Scientist: The target is an HTH marR-type domain-containing protein.

Target sequence: MLTSHGLQRMTARVLATLLCTEQRAMTASELADRLQASSGAISGAVKMLTSVGLVERVPVPASRRDHYRLRDDAWATLYTAQNDVIGAMQAAADDAIAVTGRDSTAGQRLTQMRDFYAFLMEELPALLDRWRQIDTRRSRSEPGHTYSRSSGTSGKNRR

Starting minibinder sequence: MSKKERKKQTKKAKNQHEFYSEVADSIYDELIKQGKSEEFAQEAKELFYNTFAPIPKQAYLFLKN

Modelled complex:
């Protein structure tokens, strides 16, 4: 029976598999085989990843099986989750300042840390929104719009 | 914020750190399965860990000092 800790571990393993795979998408059976895990464990992990917006189910017309892949915006979703952790560190710093005293050396260090994380919390969403706008603009570019004027006469273009 | 809410928030942050550590370990395992070198797999593991896990850990270490 899968415990809460076991579900967390399997969820991490499925996420890593989908991050690293060369396949466009994987079925639950493929994930189970690769991870040597039960279908129930894979199902729980995939449901978790889907619910938090990291994974999506994609239809494959020639197959009855559900296929799963990382969402295109998975990286932004992972960074947005850092806000919860940063908030916890701010709250911990505020509590420690109350105990230590604002005028102490330790209190001053804790205040600097809190202010830094407050700055991060303010700026990170805007940075991620800017990234999503750039990524969405590239995805919604009109088919005839080209970015490059130079034609490479050599055939060795790489990213 | 209540003391109970603060304790719950701290536990959530610890659980997230543990989750990202497990993902990093699993990235290593997957790259080894793919035939990548240990050096490449270790670098990818460390990149993921340092990208997604370090903020809570660094804050924790700073508080302990």
């Amino acid at each position: 029976m899968l415990t809460s800790h076991g579900l967390q571990r399997m969820t991490a393993r499925v996420l890593a598999t989908l991050l690293c795979t060369e396949q466009r998408a994987m079925t639950a059976s493929e994930l189970a085989d690769r991870l040597q895990a039960s279908s129930g464990a894979i199902s729980g992990a995939v449901k978790m990843l889907t619910s938090v917006g990291l994974v999506e189910r994609v239809p494959v017309p020639a197959s009855r099986r559900d296929h799963y892949r990382l969402r295109d915006d998975a990286w932004a979703t992972l960074y947005t989750a850092q806000n919860d952790v940063i908030g916890a560190m701010q709250a911990a710093a505020d509590d420690a300042i109350a105990v230590t005293g604002r005028d102490s050396t330790a209190g001053q260090r804790l205040t600097q840390m809190r202010d830094f994380y407050a700055f991060l919390m303010e700026e990170l969403p805007a940075l991620l929104d800017r990234w999503r706008q750039i990524d969405t603009r590239r995805s919604r570019s009109e088919p005839g719009h080209t970015y490059s004027r130079s034609s490479g006469t050599s055939g060795k273009n790489r990213r | 914020m209540s003391k109970k809410e603060r304790k719950k928030q701290t536990k959530k942050a610890k659980n997230q750190h543990e989750f990202y550590s497990e993902v990093a370990d699993s990235i290593y395992d997957e790259l080894i399965k793919q035939g990548k070198s240990e050096e490449f797999a270790q670098e990818a593991k460390e990149l993921f860990y340092n990208t997604f896990a370090p903020i809570p850990k660094q804050a924790y270490l700073f508080l302990k000092n």

Colleague: Every structure and change in binding discussed here is predicted, not measured.

Scientist: How does the binder mutation I55→T alter the interaction with the target?

Colleague: The predicted interaction is essentially unaltered. In the binder's second helix, I55 rests against target I86 and Y117. The smaller, more polar threonine gives these up and only grazes target M89, and the binder shifts position. The contacts don't explain why this costs so little. The starting design remains the running best.

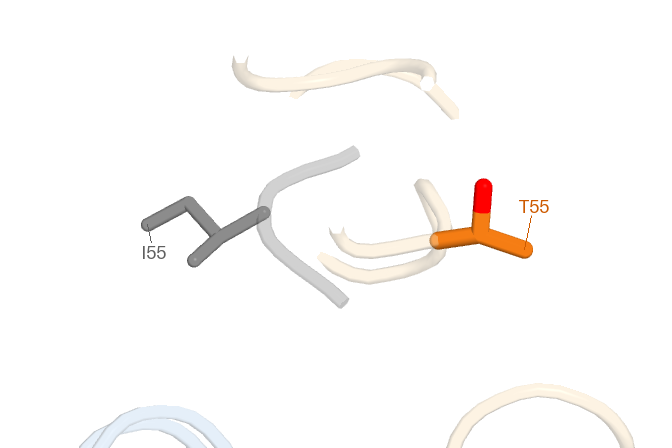
I55→T, with the old binder laid onto the new pose, the old side chain gray and the new one orange; target residues, blue in close-ups, are too distant to appear. The close-ups each come from a single predicted structure, whose polar contacts are dashed; the text goes by what most predictions agree on, which may be fewer bonds.

Scientist: Would R6→D, F19→T, F52→Y and I55→W together disrupt binding?

Colleague: Yes, predicted binding is severely disrupted, and they are dropped. Originally, binder R6 forms a salt bridge with target D95, F19 nestles among target Q8, T11, A12 and L15, and F52 lies against target W75, L78 and Y79. The variant cannot be placed reliably, so its contacts are unknown. Charge repulsion, lost packing or crowding could each contribute.

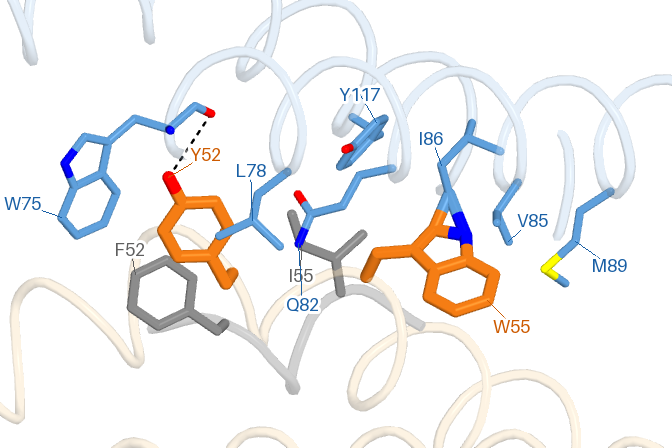
F52→Y and I55→W, with target W75, L78, Q82, V85, I86, M89 and Y117.

Scientist: Predict the effect of N15→I, E22→R, I27→R and E30→D on complex formation.

Colleague: Complex formation is predicted to be strongly disfavoured, so the running best stands. In its first helix, N15 hydrogen-bonds through its backbone to target Q8, I27 meets target A16 and C20, and E22 and E30 pair with target R9 and R34. No dependable arrangement emerges for the variant. Adding arginines opposite an arginine-rich surface is plausibly unfavourable, though no mutation is isolated.

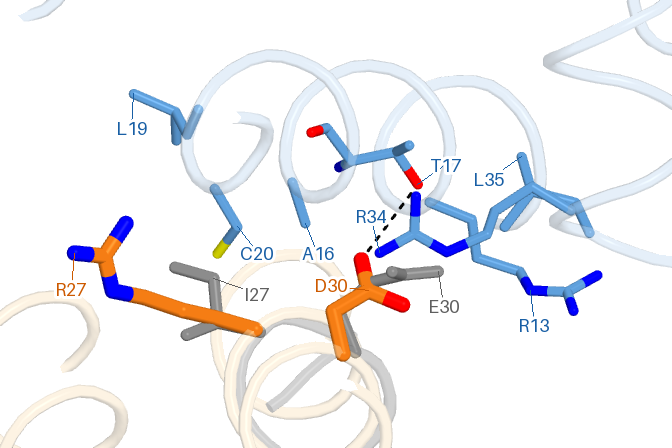
E30→D and I27→R, with target R13, A16, T17, L19, C20, R34 and L35.

Scientist: Is it true that the variant with A13→L, E22→R, F48→I and F52→V binds more poorly than the running best?

Colleague: Yes, it is predicted to, and it is set aside. Binder L13 and I48 settle against target V85 and W75, respectively. However, R22 puts a positive charge beside target R9 in place of a salt bridge, and V52 loses the phenylalanine's contacts with target W75, L78 and Y79. Either change might outweigh the gains.

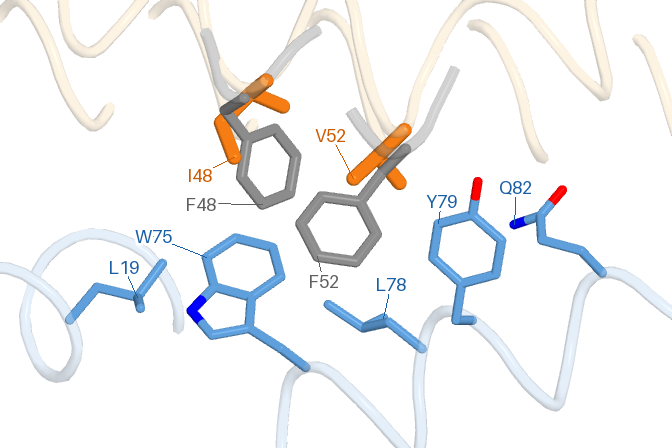
F52→V and F48→I, with target L19, W75, L78, Y79 and Q82.

Scientist: What does K12→S do to the interaction?

Colleague: It leaves the modelled interaction much as it was. This first-helix lysine forms a salt bridge with target D84, and serine substitutes a hydrogen bond. Binder Q16 also gains a hydrogen bond to the backbone of target A81. These may make up for the lost charge pair. K12 stays.

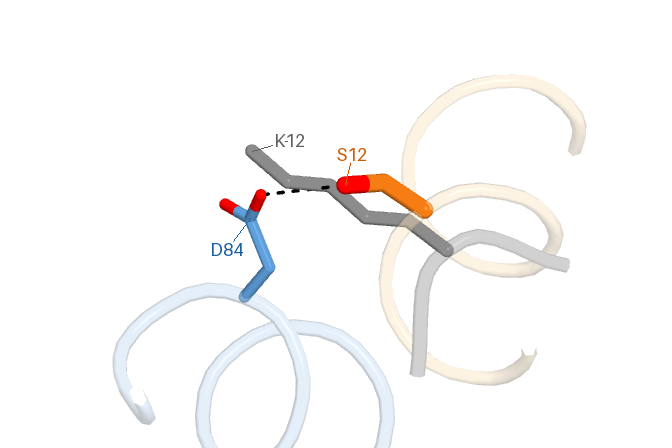
K12→S, with target D84.

Scientist: Would F52→R disrupt binding?

Colleague: No, predicted binding looks undisturbed. At this second-helix position, arginine still lies against target W75, L78 and Y79 and keeps the backbone hydrogen bond to target Q82. Its long chain and flat charged end may stand in for the ring against those aromatic neighbours. With no clear gain, F52 stays.

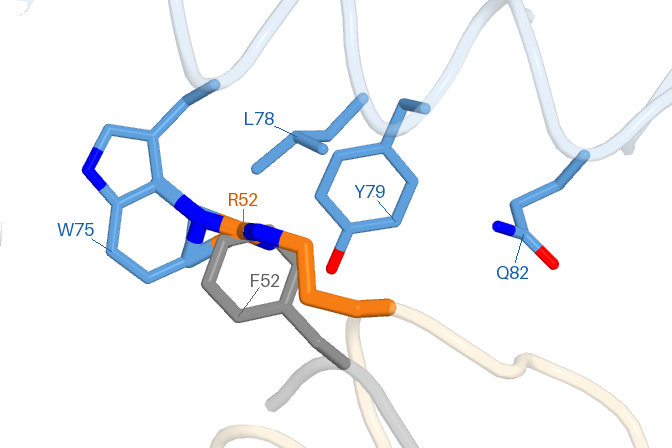
F52→R, with target W75, L78, Y79 and Q82.

Scientist: What do you expect of Y20→N for complex formation?

Colleague: Complex formation is predicted to be about unaffected. Y20, in the binder's first helix, leans on target L78, whereas the shorter asparagine only brushes target Q82. Binder R6 meanwhile picks up target A91. The ring seems dispensable here, but the mutation isn't kept.

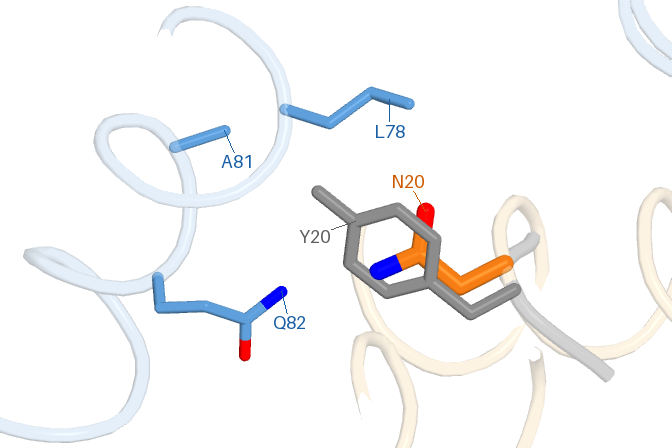
Y20→N, with target L78, A81 and Q82.

Scientist: Does the variant with R6→A, Q16→F, E18→D and F48→M bind more poorly than the running best?

Colleague: Yes, computed binding is weaker, so none is retained. Binder F16 extends the glutamine's contact with target V85 to A81 and Q82, M48 meets target W75, and D18 skims target Q8 as the glutamate does. Alanine at position 6 loses the salt bridge to target D95. That loss may contribute, but the effects can't be separated.

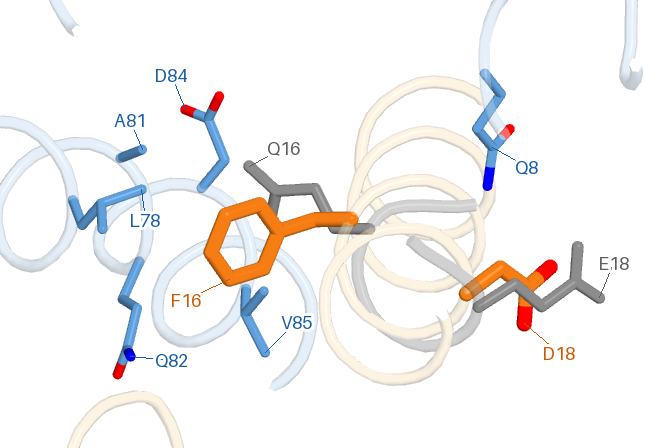
Q16→F and E18→D, with target Q8, L78, A81, Q82, D84 and V85.

Scientist: How does Y20→H change the interaction?

Colleague: The predicted interaction hardly changes. Histidine trades the tyrosine's packing against target L78 for glancing contact with L78 and Q82. Elsewhere, binder R6 reaches target A91 and binder E22 hydrogen-bonds to target Q8. As with asparagine, the position appears to tolerate a smaller polar residue. Y20 remains.

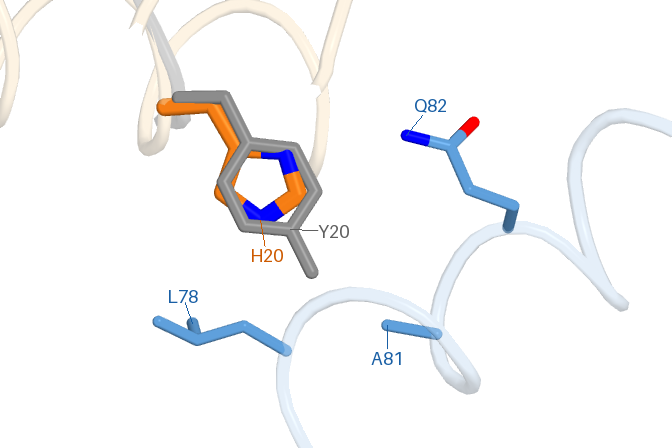
Y20→H, with target L78, A81 and Q82.

Scientist: Would S26→A disrupt binding?

Colleague: No, it greatly enhances predicted binding, and this variant becomes the running best. Both serine and alanine sit against target R13. Alanine favours helices and has no hydroxyl needing a partner, so it may steady the first helix. Farther away, binder M1 gains contact with target A92 and a backbone hydrogen bond to target D95. Binder Q16 bonds to the backbone of target A81, while F52 loses its bond to target Q82. The local contacts alone don't explain so large a gain.

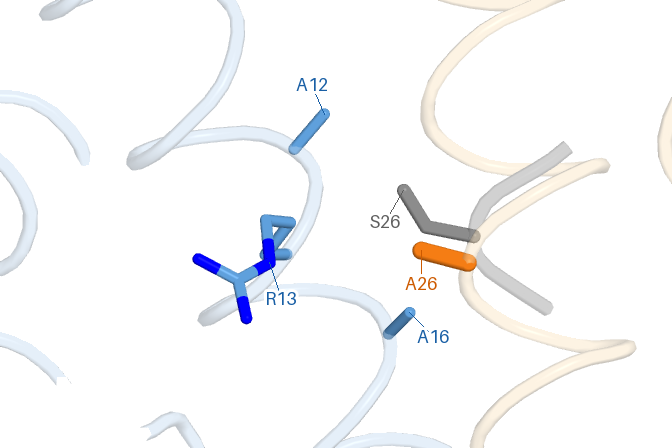
S26→A, with target A12, R13 and A16.

Scientist: Predict how adding Q9→Y, E22→Q, F40→Y and Q58→F affects complex formation.

Colleague: Complex formation is predicted to be favoured, and all four join A26 in the running best. Binder Y9 keeps contact with target A88 and adds D84. In the second helix, F58 packs against target M89, M113 and Y117, a hydrophobic patch the glutamine scarcely reaches. Binder Q22 hydrogen-bonds to target Q8 and touches R9, just as E22 does in the S26→A design. Position 40 makes no lasting contact either way. The added aromatic packing is a plausible cause, but no single mutation can take the credit.

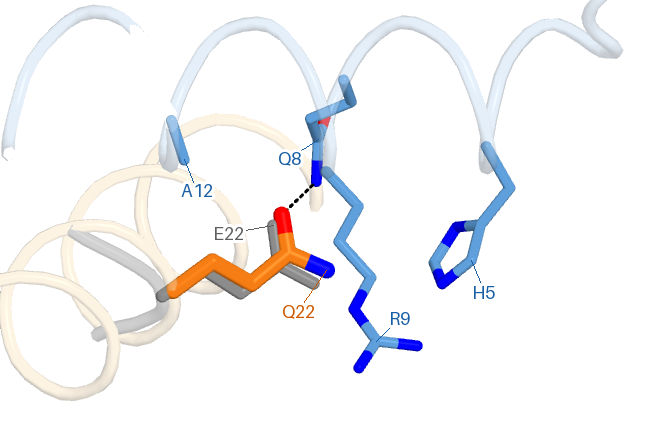
E22→Q, with target H5, Q8, R9 and A12.

Scientist: Is the L63→D variant a poorer binder than this running best?

Colleague: Yes, it is predicted to be far poorer, and L63 stays. Near the end of the second helix, the leucine covers target A88 and M89. Aspartate makes no stable contact, probably because a short, charged side chain suits that nonpolar surface badly. Binder M1 also lets go of target A88, A92 and D95, although binder R6 gains a salt bridge to D95.

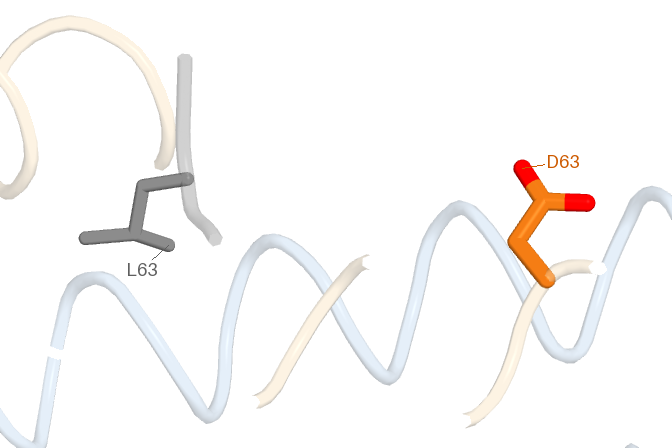
L63→D, with the old binder laid onto the new pose and no target residue near enough to draw.

Scientist: How does I55→R alter the interaction?

Colleague: The modelled interaction is greatly diminished, so the mutation is dropped. In the running best, I55 fits against target Q82 and I86. Arginine merely grazes target M89, the binder shifts, and its M1 exchanges its former partners for target Q90. Since threonine is tolerated in the starting design, size or charge may matter more than lost packing, though the surrounding sequence now differs too.

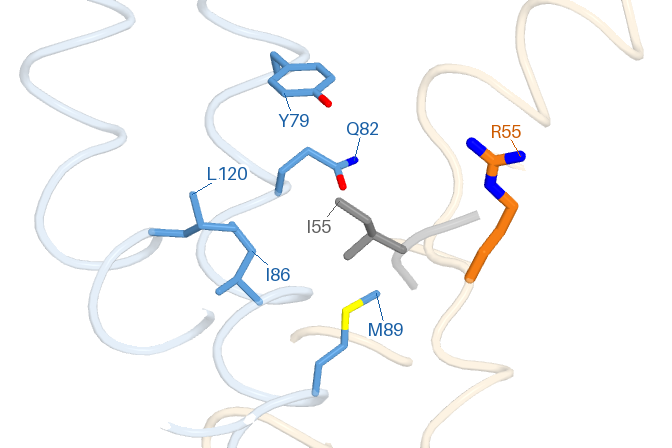
I55→R, with target Y79, Q82, I86, M89 and L120.

Scientist: Would I55→H disrupt binding?

Colleague: Yes, predicted binding falls sharply, and I55 stays. Histidine loses target Q82 and I86 and only brushes M89. Binder M1 loses its contacts, while binder R6 pairs with target D95. Histidine is largely neutral, so charge alone is an unlikely explanation. The site may prefer the compact, branched shape that isoleucine and threonine share.

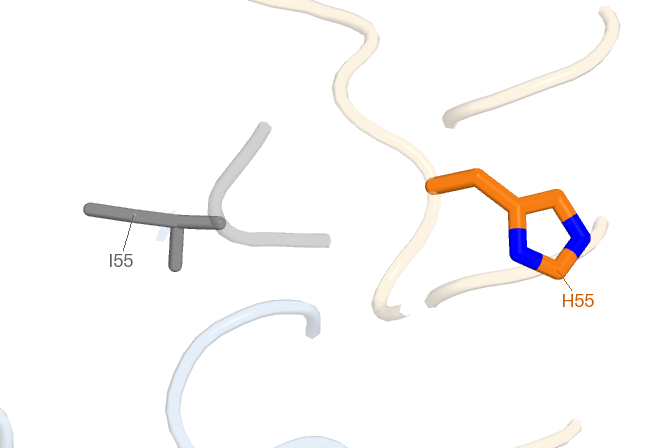
I55→H, with the old binder laid onto the new pose and no target residue close enough to show.

Scientist: What is the prediction for complex formation with Q16→K?

Colleague: It is predicted to be strongly disfavoured, so Q16 is retained. This first-helix glutamine hydrogen-bonds to the backbone of target A81, while lysine only rests against that residue. Binder M1 again loses its hold, though binder Y20 gains packing with target L78 and F52 regains its bond to target Q82. The lost hydrogen bond and the added charge may both count.

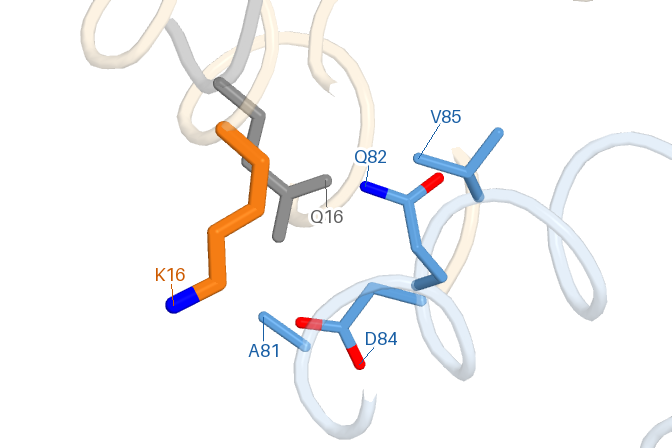
Q16→K, with target A81, Q82, D84 and V85.

Scientist: Is it true that the L63→Y variant binds more poorly than the running best?

Colleague: Yes, it is expected to bind more weakly, and it isn't kept. Tyrosine preserves the leucine's contacts with target A88 and M89, adds A92, and hydrogen-bonds to the target backbone at V85 and M89. Binder K12 loses its packing against target D84. The contacts don't readily explain the decline; perhaps the larger, more polar side chain is costly to accommodate.

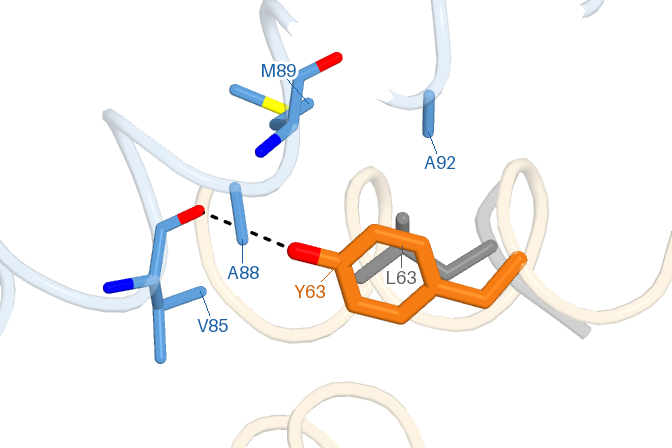
L63→Y, with target V85, A88, M89 and A92.

Scientist: Which design is best overall?

Colleague: The one carrying Q9→Y, E22→Q, S26→A, F40→Y and Q58→F. It is predicted to bind far better than the start, with a confidently modelled interface.

Final sequence: MSKKERKKYTKKAKNQHEFYSQVADAIYDELIKQGKSEEYAQEAKELFYNTFAPIPKFAYLFLKN

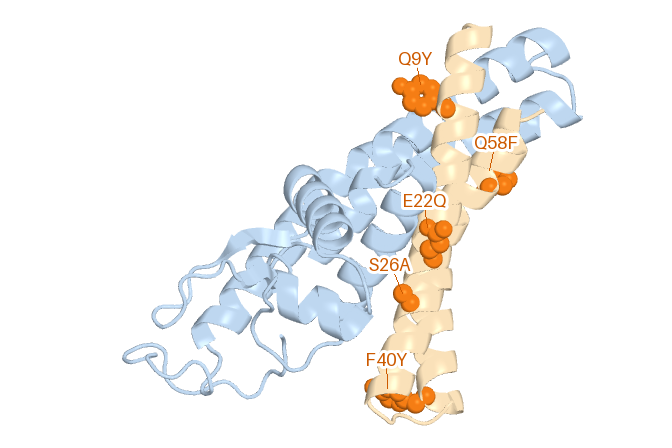
The whole final complex, with the target pale blue, the binder pale orange and side chains that differ from the start as orange spheres.

Scientist: What does this target want from a binder?

Colleague: The predictions favour two helices presenting nonpolar side chains, supported by polar contacts. On the binder's first helix, F19, V23 and I27 cover the target around A12, L15, A16 and C20. Alanine at position 26, against target R13, is the one improvement traced to a single mutation. Binder K12 and E30 form salt bridges with target D84 and R34, and glutamine at position 16 bonds to the backbone of target A81.

On the second helix, they favour F48 and F52 against target W75 and L78, a compact branched residue at 55, and leucine at 63. Binder F58 and F62 cover the patch around target M113, although F58, like Y9, is supported only as part of a group. In the starting design, serine at 12, asparagine or histidine at 20, and arginine at 52 are tolerated.

The predictions argue against arginine or histidine at binder position 55, lysine at 16, and aspartate or tyrosine at 63. Less certainly, they also disfavour a positive charge at 22, facing target R9. Side chains that fit the site appear to matter more than added contacts.